# Changing a minibinder against CRS2-associated factor 2

The target is the CRM domain of mitochondrial CRS2-associated factor 2 from Arabidopsis thaliana.

Target sequence: ETLTEDEVTELIERYRHSDCTRQINLGKGGVTHNMIDDIHNHWKKAEAVRIKCLGVPTLDMDNICFHLEEKSGGKIVYRNINILVLYRGRNYDPKSRPI

Starting binder sequence: SKELRRAKRAARKAIEAGFAELLALMKKKGKITKKDLKKFKAQIKKDYGANFGGFSKDFLETVDDLDFDEDLDPENEKKYLTNIFNKILKFVNQ

The two are predicted to dock like this:
Amino acid sequence: ETLTEDEVTELIERYRHSDCTRQINLGKGGVTHNMIDDIHNHWKKAEAVRIKCLGVPTLDMDNICFHLEEKSGGKIVYRNINILVLYRGRNYDPKSRPI
Amino acid sequence: SKELRRAKRAARKAIEAGFAELLALMKKKGKITKKDLKKFKAQIKKDYGANFGGFSKDFLETVDDLDFDEDLDPENEKKYLTNIFNKILKFVNQ
Repeated sequence: ETLTEDEVTELIERYRHSDCTRQINLGKGGVTHNMIDDIHNHWKKAEAVRIKCLGVPTLDMDNICFHLEEKSGGKIVYRNINILVLYRGRNYDPKSRPI
Repeated sequence: SKELRRAKRAARKAIEAGFAELLALMKKKGKITKKDLKKFKAQIKKDYGANFGGFSKDFLETVDDLDFDEDLDPENEKKYLTNIFNKILKFVNQ
């Protein structure tokens, strides 16, 4: 499941930018069940999502990153203060959710 | 080079002065609006561009990602703005 350095670089460049159409805002509610559902909906069509953390969550980004990975099963591959790129995994099956 | 170091120093001073003004505004008004933040972000971009002859895409994106939700209390608002401000200074100082 490990990406090569070149694969990680290409993935990050595709999703880290502010013109990325697959962005989810993370507010004071933190990592909610609805947010995890939204993440998986994006992952049906894309390898990663851009997460923009707002306000209180940004005071403990380590905690946010831990919960995002724990609850989604994904991997954070990029972090720039409040911006994250959350990768779904090489073996993610878009059809693994209930049919 | 001497020119780059001079540009960095000048940009840093301008940006620090702008942030001090934003914090003073917060102290005076009790809260920063999204409109206040928008003006601050525009001034940072202007000061950066003037000192470096243009803008970098990463700098513009970092500044554009400055934002907050509407539930910040004054204590968390200051901490949030300070965290973002430090990132802006990192781009200037390298």

All structures and binding outcomes here are computed predictions, not measurements.

## Round 1: threonine in place of Glu61

How does threonine in place of the binder's Glu61 affect binding? Unfavourably: predicted binding suffers.

Glu61, on helix 3, hydrogen-bonds to the target's His17 and rests against it. With threonine, the binder cannot be placed reliably, perhaps because this short, branched side chain cannot reach as far. The starting design remains the parent, the best so far.

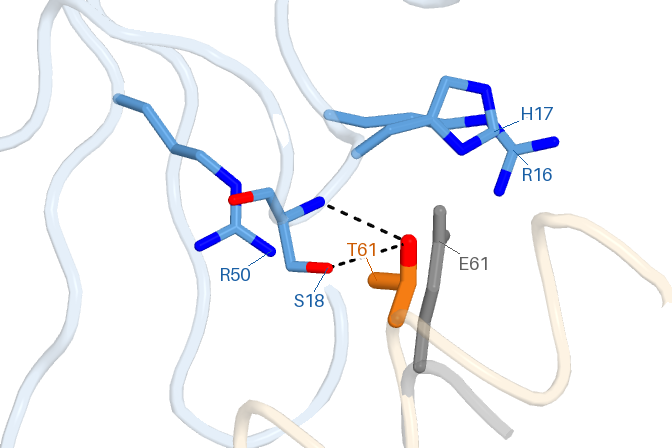
Threonine (orange) in place of Glu61 (gray), with target Arg16, His17, Ser18 and Arg50 (blue). Each close-up shows one of several predicted models, with close polar atoms joined by dashes; the text counts only contacts that most of the models share.

## Round 2: arginine in place of Glu16, methionine of Leu22, aspartate of Asn76 and methionine of Lys87

What verdict would you give these four binder changes? Favourable; predicted binding goes up.

Binder positions 16 and 22 have no lasting target contact before or after. Asn76 lies against target Val56, whereas aspartate only grazes target Leu59, and binder Asp71 stops packing against target Lys28. Met87 keeps lysine's contact with target Ile81 and may suit that hydrophobic partner better, though no single change can take the credit. All four pass into the new parent.

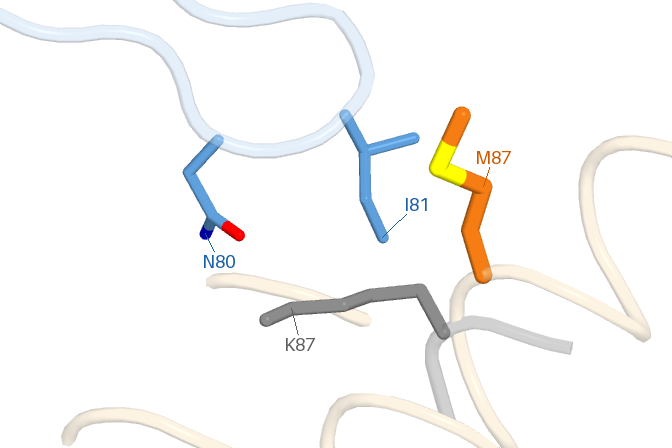
Methionine in place of Lys87, with target Asn80 and Ile81.

## Round 3: lysine in place of Phe91

Would lysine at binder position 91 be a step backward? No, the prediction is more like standing still.

On helix 4, Phe91 brushes target Asn80, while lysine hydrogen-bonds to it. Binder Asp67 gains a salt bridge to target Lys52, and binder Leu72 meets target Lys28. These additions bring no clear benefit, so the parent stays.

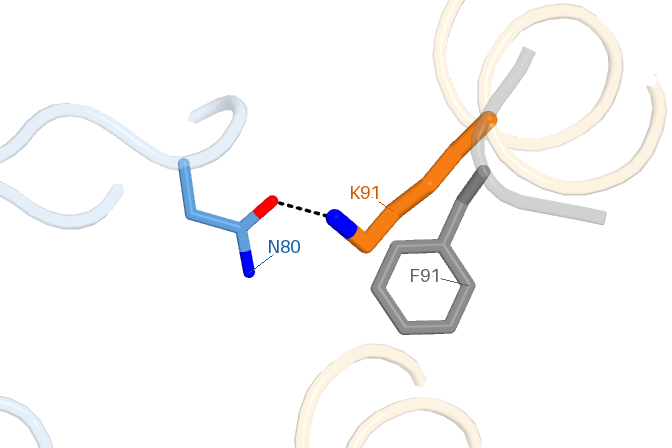
Lysine in place of Phe91, with target Asn80.

## Round 4: serine in place of Asn83

Does serine at binder position 83 sacrifice binding strength? No, modelled strength is preserved.

Asn83, on helix 4, hydrogen-bonds to the backbone of target Thr58. The shorter serine holds no contact, while binder Glu70 gains a salt bridge to target Lys28. The hydrogen bond seems dispensable, but the parent keeps asparagine.

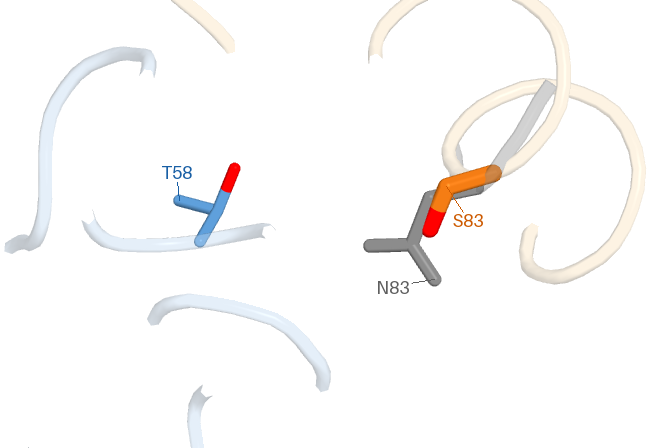
Serine in place of Asn83, with target Thr58.

## Round 5: aspartate in place of Glu61

How would you characterise aspartate at binder position 61? Unfavourable: binding is expected to suffer.

Aspartate keeps the charge and the contacts with target His17, and adds hydrogen bonds to target Ser18. Binder Lys57 also meets His17, and binder Asp67 pairs with target Lys52. The contacts do not explain the decline, and the change is dropped.

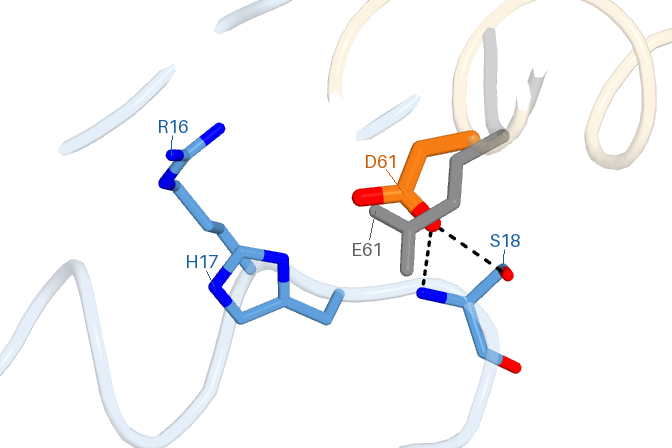
Aspartate in place of Glu61, with target Arg16, His17 and Ser18.

## Round 6: threonine in place of Asn83

What is your verdict on threonine at binder position 83? Neutral; predicted binding is flat.

Threonine trades the hydrogen bond to target Thr58 for packing against neighbouring Leu59, plausibly through its methyl group. Binder Glu70 again pairs with target Lys28. The parent is unchanged.

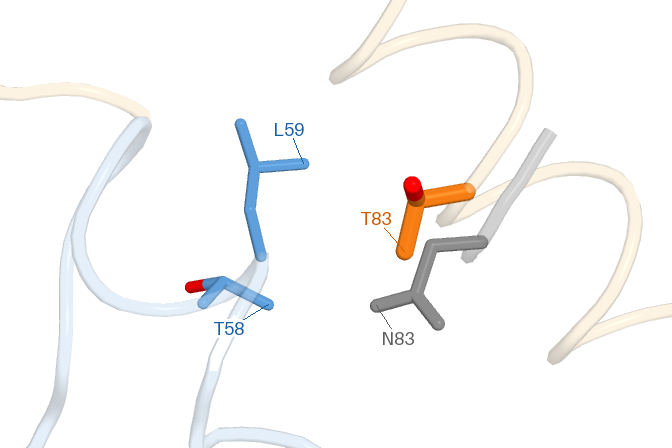
Threonine in place of Asn83, with target Thr58 and Leu59.

## Round 7: glutamine in place of Glu61

Would glutamine at position 61 set the binder back? No, it holds its ground in the prediction.

Glutamine retains the contacts with target His17 and also hydrogen-bonds to the backbone of target Ser18. It has glutamate's length without its charge, so, given the two shorter replacements, reach appears to matter more than charge. Glu61 stays.

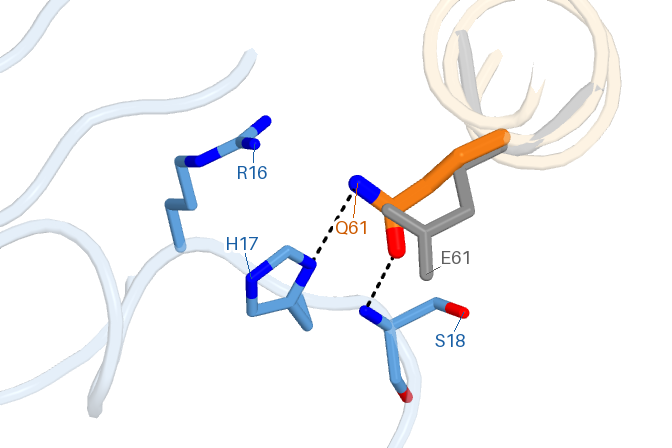
Glutamine in place of Glu61, with target Arg16, His17 and Ser18.

## Round 8: tyrosine in place of Asp65

Does tyrosine at binder position 65 sacrifice binding strength? Yes, a great deal of predicted strength is lost.

Asp65, on helix 3, forms salt bridges with the target's Arg50 and Lys52, makes a backbone hydrogen bond to its Asn82 and touches its Ile83. With tyrosine, no dependable binding arrangement emerges. A bulky, neutral ring probably cannot replace a small acid beside these positive charges. The parent stands.

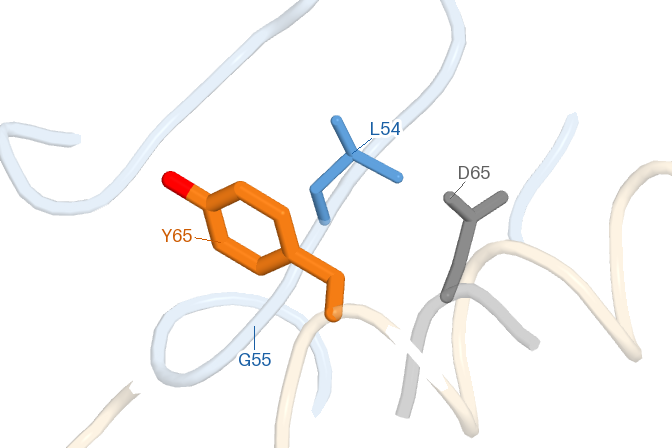
Tyrosine in place of Asp65, the old binder overlaid on the new pose, with target Leu54 and Gly55.

## Round 9: tyrosine in place of Asp65, asparagine of Leu66, methionine of Asp69 and valine of Ile88

What effect do these four binder changes have? A very unfavourable one: computed binding suffers badly.

In the parent, Leu66 lightly touches target Ile81 and Asn82, Asp69 skims target Gly27, Lys28 and Leu54, and Ile88 grazes target Ile81. The variant's placement is uncertain, and it is discarded. Tyr65 alone causes a large decline, so the other three changes cannot be judged.

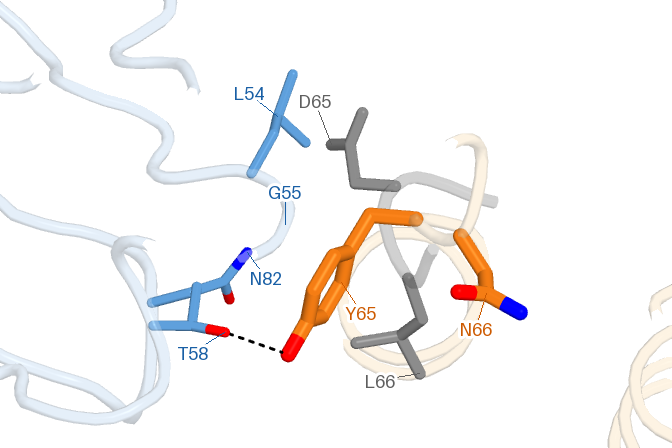
Tyrosine in place of Asp65 and asparagine in place of Leu66, the old binder overlaid on the new pose, with target Leu54, Gly55, Thr58 and Asn82.

## Round 10: glutamine in place of Asn83

How would you judge glutamine at binder position 83? Neutral; modelled binding stays level.

The longer amide keeps the bond to target Thr58's backbone, adds one to its side chain, and packs against it and Leu59. Extra contact here seems to count for little, and the parent stays.

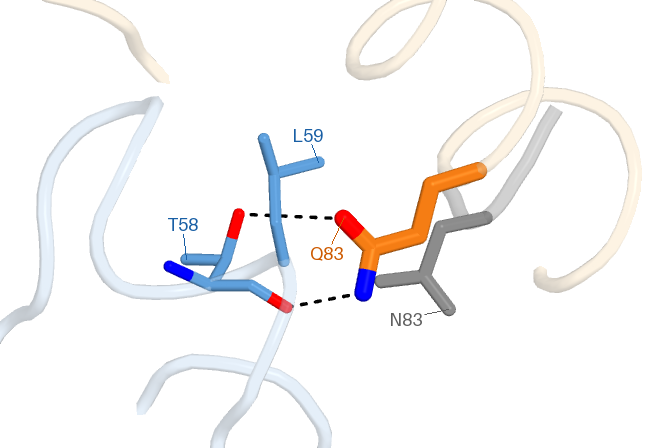
Glutamine in place of Asn83, with target Thr58 and Leu59.

## Round 11: alanine in place of Asp58, asparagine of Leu66, phenylalanine of Asp67 and methionine of Phe68

Would this set be a step backward for the binder? Yes, predicted binding worsens sharply.

The parent's Asp58 forms a salt bridge with target Arg16, and its Asp67 bonds backbone to backbone with target Gly55. Its Leu66 and Phe68 make only glancing contacts. The variant finds no convincing fit and is dropped. Losing the salt bridge or reshaping the loop could be responsible, but the effects cannot be separated.

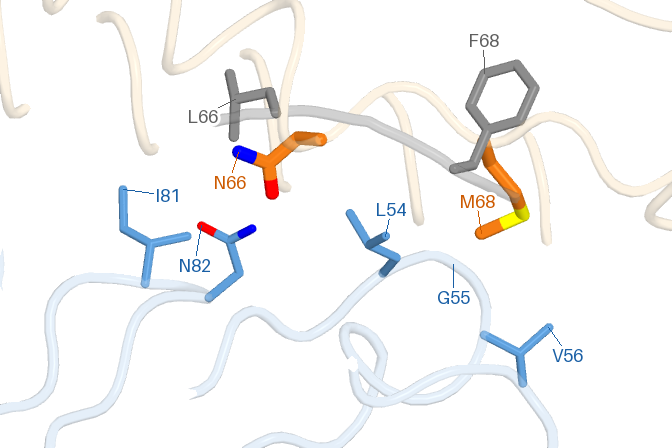
Methionine in place of Phe68 and asparagine in place of Leu66, with target Leu54, Gly55, Val56, Ile81 and Asn82.

## Round 12: leucine in place of Ile88

Does leucine at binder position 88 cost binding strength? No, predicted strength improves greatly.

Ile88, on helix 4, hardly reaches target Ile81. Leucine packs against it, and binder Phe91 settles against target Asn80. Leucine branches farther from the backbone than isoleucine, which may put the same hydrophobic bulk where it fits better. This becomes the parent.

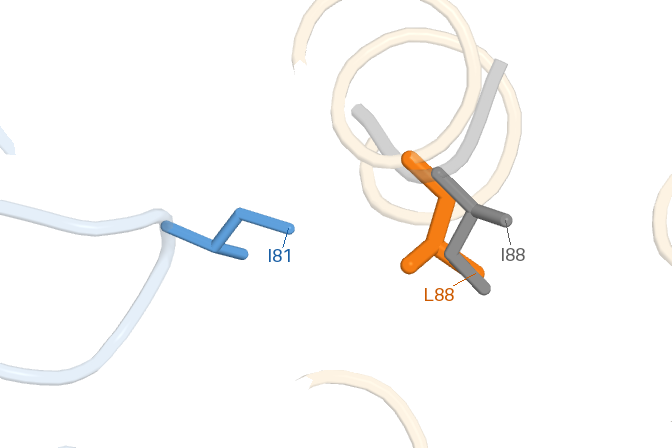
Leucine in place of Ile88, with target Ile81.

## Round 13: valine in place of Asn83

How would you describe the effect of valine at binder position 83? Neutral: computed binding is essentially unaltered.

Asn83 now touches target Leu59 besides bonding to target Thr58. Nonpolar valine keeps only the packing. Binder Leu72 and Tyr80 gain contacts with target Val56 and Thr58 respectively, while binder Asp69 loses target Leu54. The change is not kept.

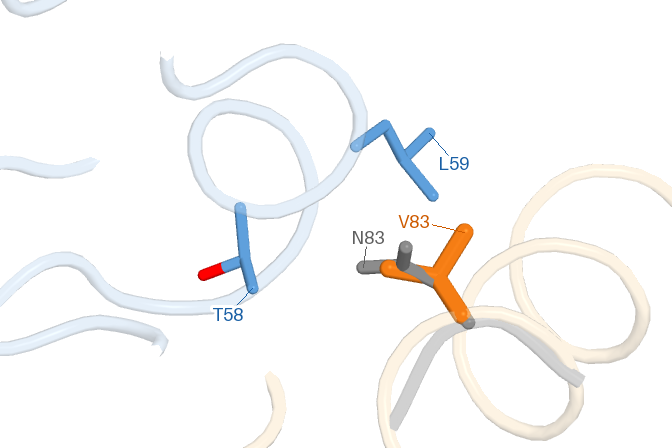
Valine in place of Asn83, with target Thr58 and Leu59.

## Round 14: histidine in place of Asp65, glutamine of Glu70, methionine of Lys79 and glutamate of Leu88

What verdict do these binder changes earn? Strongly unfavourable; predicted binding falls steeply.

The parent's Asp65 and Glu70 form salt bridges with target Arg50 and Lys28, while its Lys79 and Leu88 lie against target Leu59 and Ile81. The variant yields no trustworthy complex. Removing two acids and putting a charge beside Ile81 could each contribute. The parent stands.

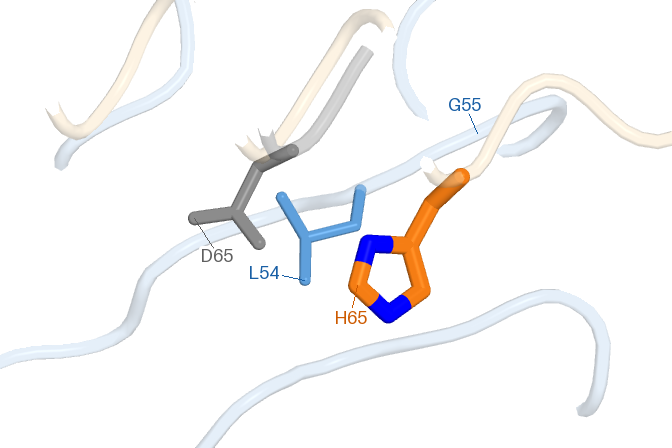
Histidine in place of Asp65, the old binder overlaid on the new pose, with target Leu54 and Gly55.

## Round 15: aspartate in place of Glu61

With Leu88 in the binder, would aspartate at position 61 be a step backward? Yes, modelled binding worsens.

Glu61 now hydrogen-bonds to both His17 and Ser18 of the target. Aspartate, one carbon shorter, only brushes them, consistent with a need for reach. Binder Asp71 gains a salt bridge to target Lys28, and binder Asp69 loses target Leu54. Glutamate stays.

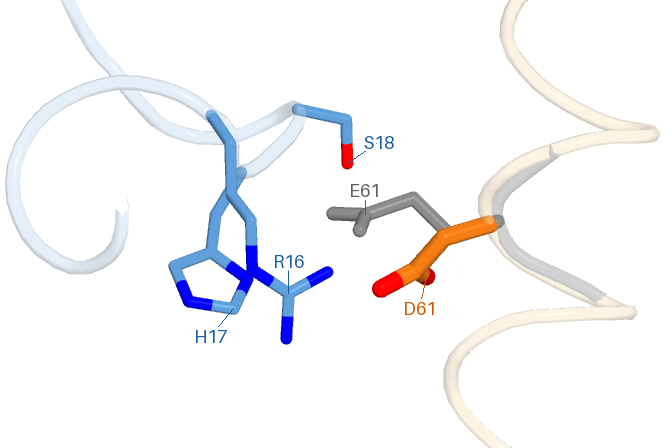
Aspartate in place of Glu61, with target Arg16, His17 and Ser18.

## Round 16: histidine in place of Tyr80

Does histidine at binder position 80 give up binding strength? No, strength is expected to hold.

Tyr80, on helix 4, rests on target Gly55, while the smaller ring meets target Val56 and Leu59. Among other shifts, binder Asp65 gains a salt bridge to target Lys52, and binder Glu61 loses its hydrogen bond to target His17. Gains and losses may cancel, and the parent keeps tyrosine.

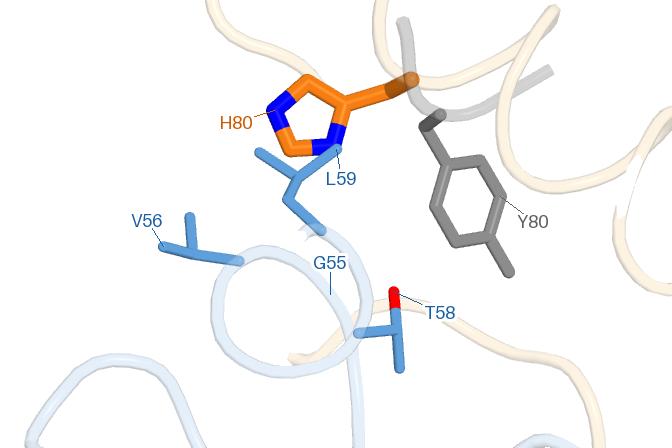
Histidine in place of Tyr80, with target Gly55, Val56, Thr58 and Leu59.

## Round 17: leucine in place of Met87

How does leucine at binder position 87 affect binding? Favourably: predicted binding improves.

Both side chains pack from helix 4 against target Ile81, so the contacts alone do not explain the gain. The less flexible leucine may give up less freedom on binding. It joins the parent.

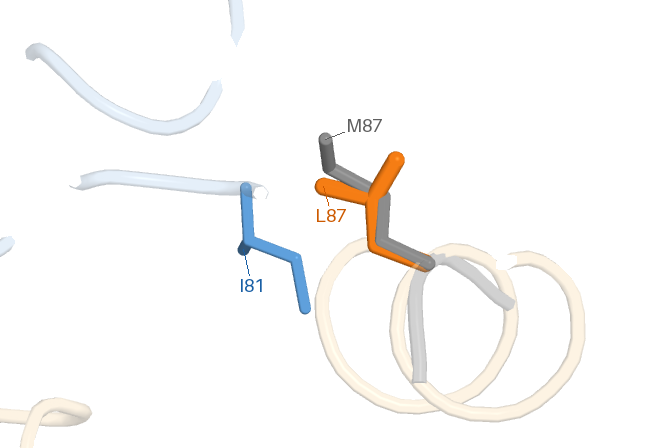
Leucine in place of Met87, with target Ile81.

## Round 18: tryptophan in place of Asp58

What verdict would you give tryptophan at binder position 58? Very unfavourable; predicted binding drops a long way.

This helix 3 position exchanges its salt bridge to target Arg16 for packing and a hydrogen bond with target Asn80. Binder Glu61 pairs with that arginine instead, losing its packing against target His17 and its bonds to target Ser18. This disruption probably outweighs the gains, which include a salt bridge from binder Asp71 to target Lys28. Asp58 stays.

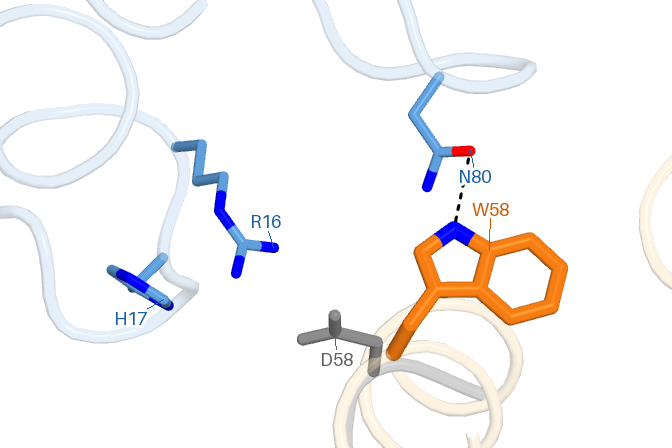
Tryptophan in place of Asp58, with target Arg16, His17 and Asn80.

## The resulting design

The round 17 design ranks highest and is predicted to bind far better than the start. Its changed residues are Arg16, Met22, Asp76, Leu87 and Leu88.

Final binder sequence: SKELRRAKRAARKAIRAGFAEMLALMKKKGKITKKDLKKFKAQIKKDYGANFGGFSKDFLETVDDLDFDEDLDPEDEKKYLTNIFNLLLKFVNQ

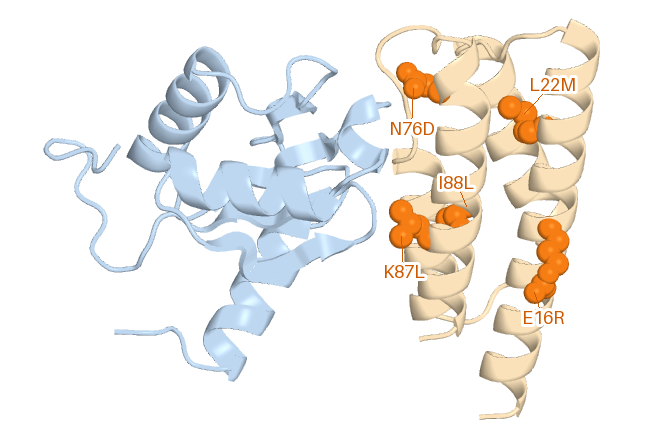
The final complex, with the target pale blue, the binder pale orange and side chains that differ from the start as orange spheres.

## What this target wants from a binder

On binder helix 3, the predictions favour aspartates at 58 and 65, facing target Arg16 and Arg50. Between them, position 61 does best with a long polar side chain, glutamate or glutamine, reaching target His17 and Ser18.

On helix 4, they favour leucines at 87 and 88 against target Ile81. Binder position 83 tolerates every replacement tried, and 80 and 91 each tolerate the one tested. The connecting loop contacts target Gly55 and Lys28 through Asp67 and Glu70, though neither is tested alone.

The predictions argue against bulky aromatics at binder positions 58 and 65, shorter side chains at 61 and, less certainly, a charge at 88. Added contacts alone are a poor guide: the favoured designs keep the helix 3 acids paired and fit hydrophobic side chains closely against target Ile81.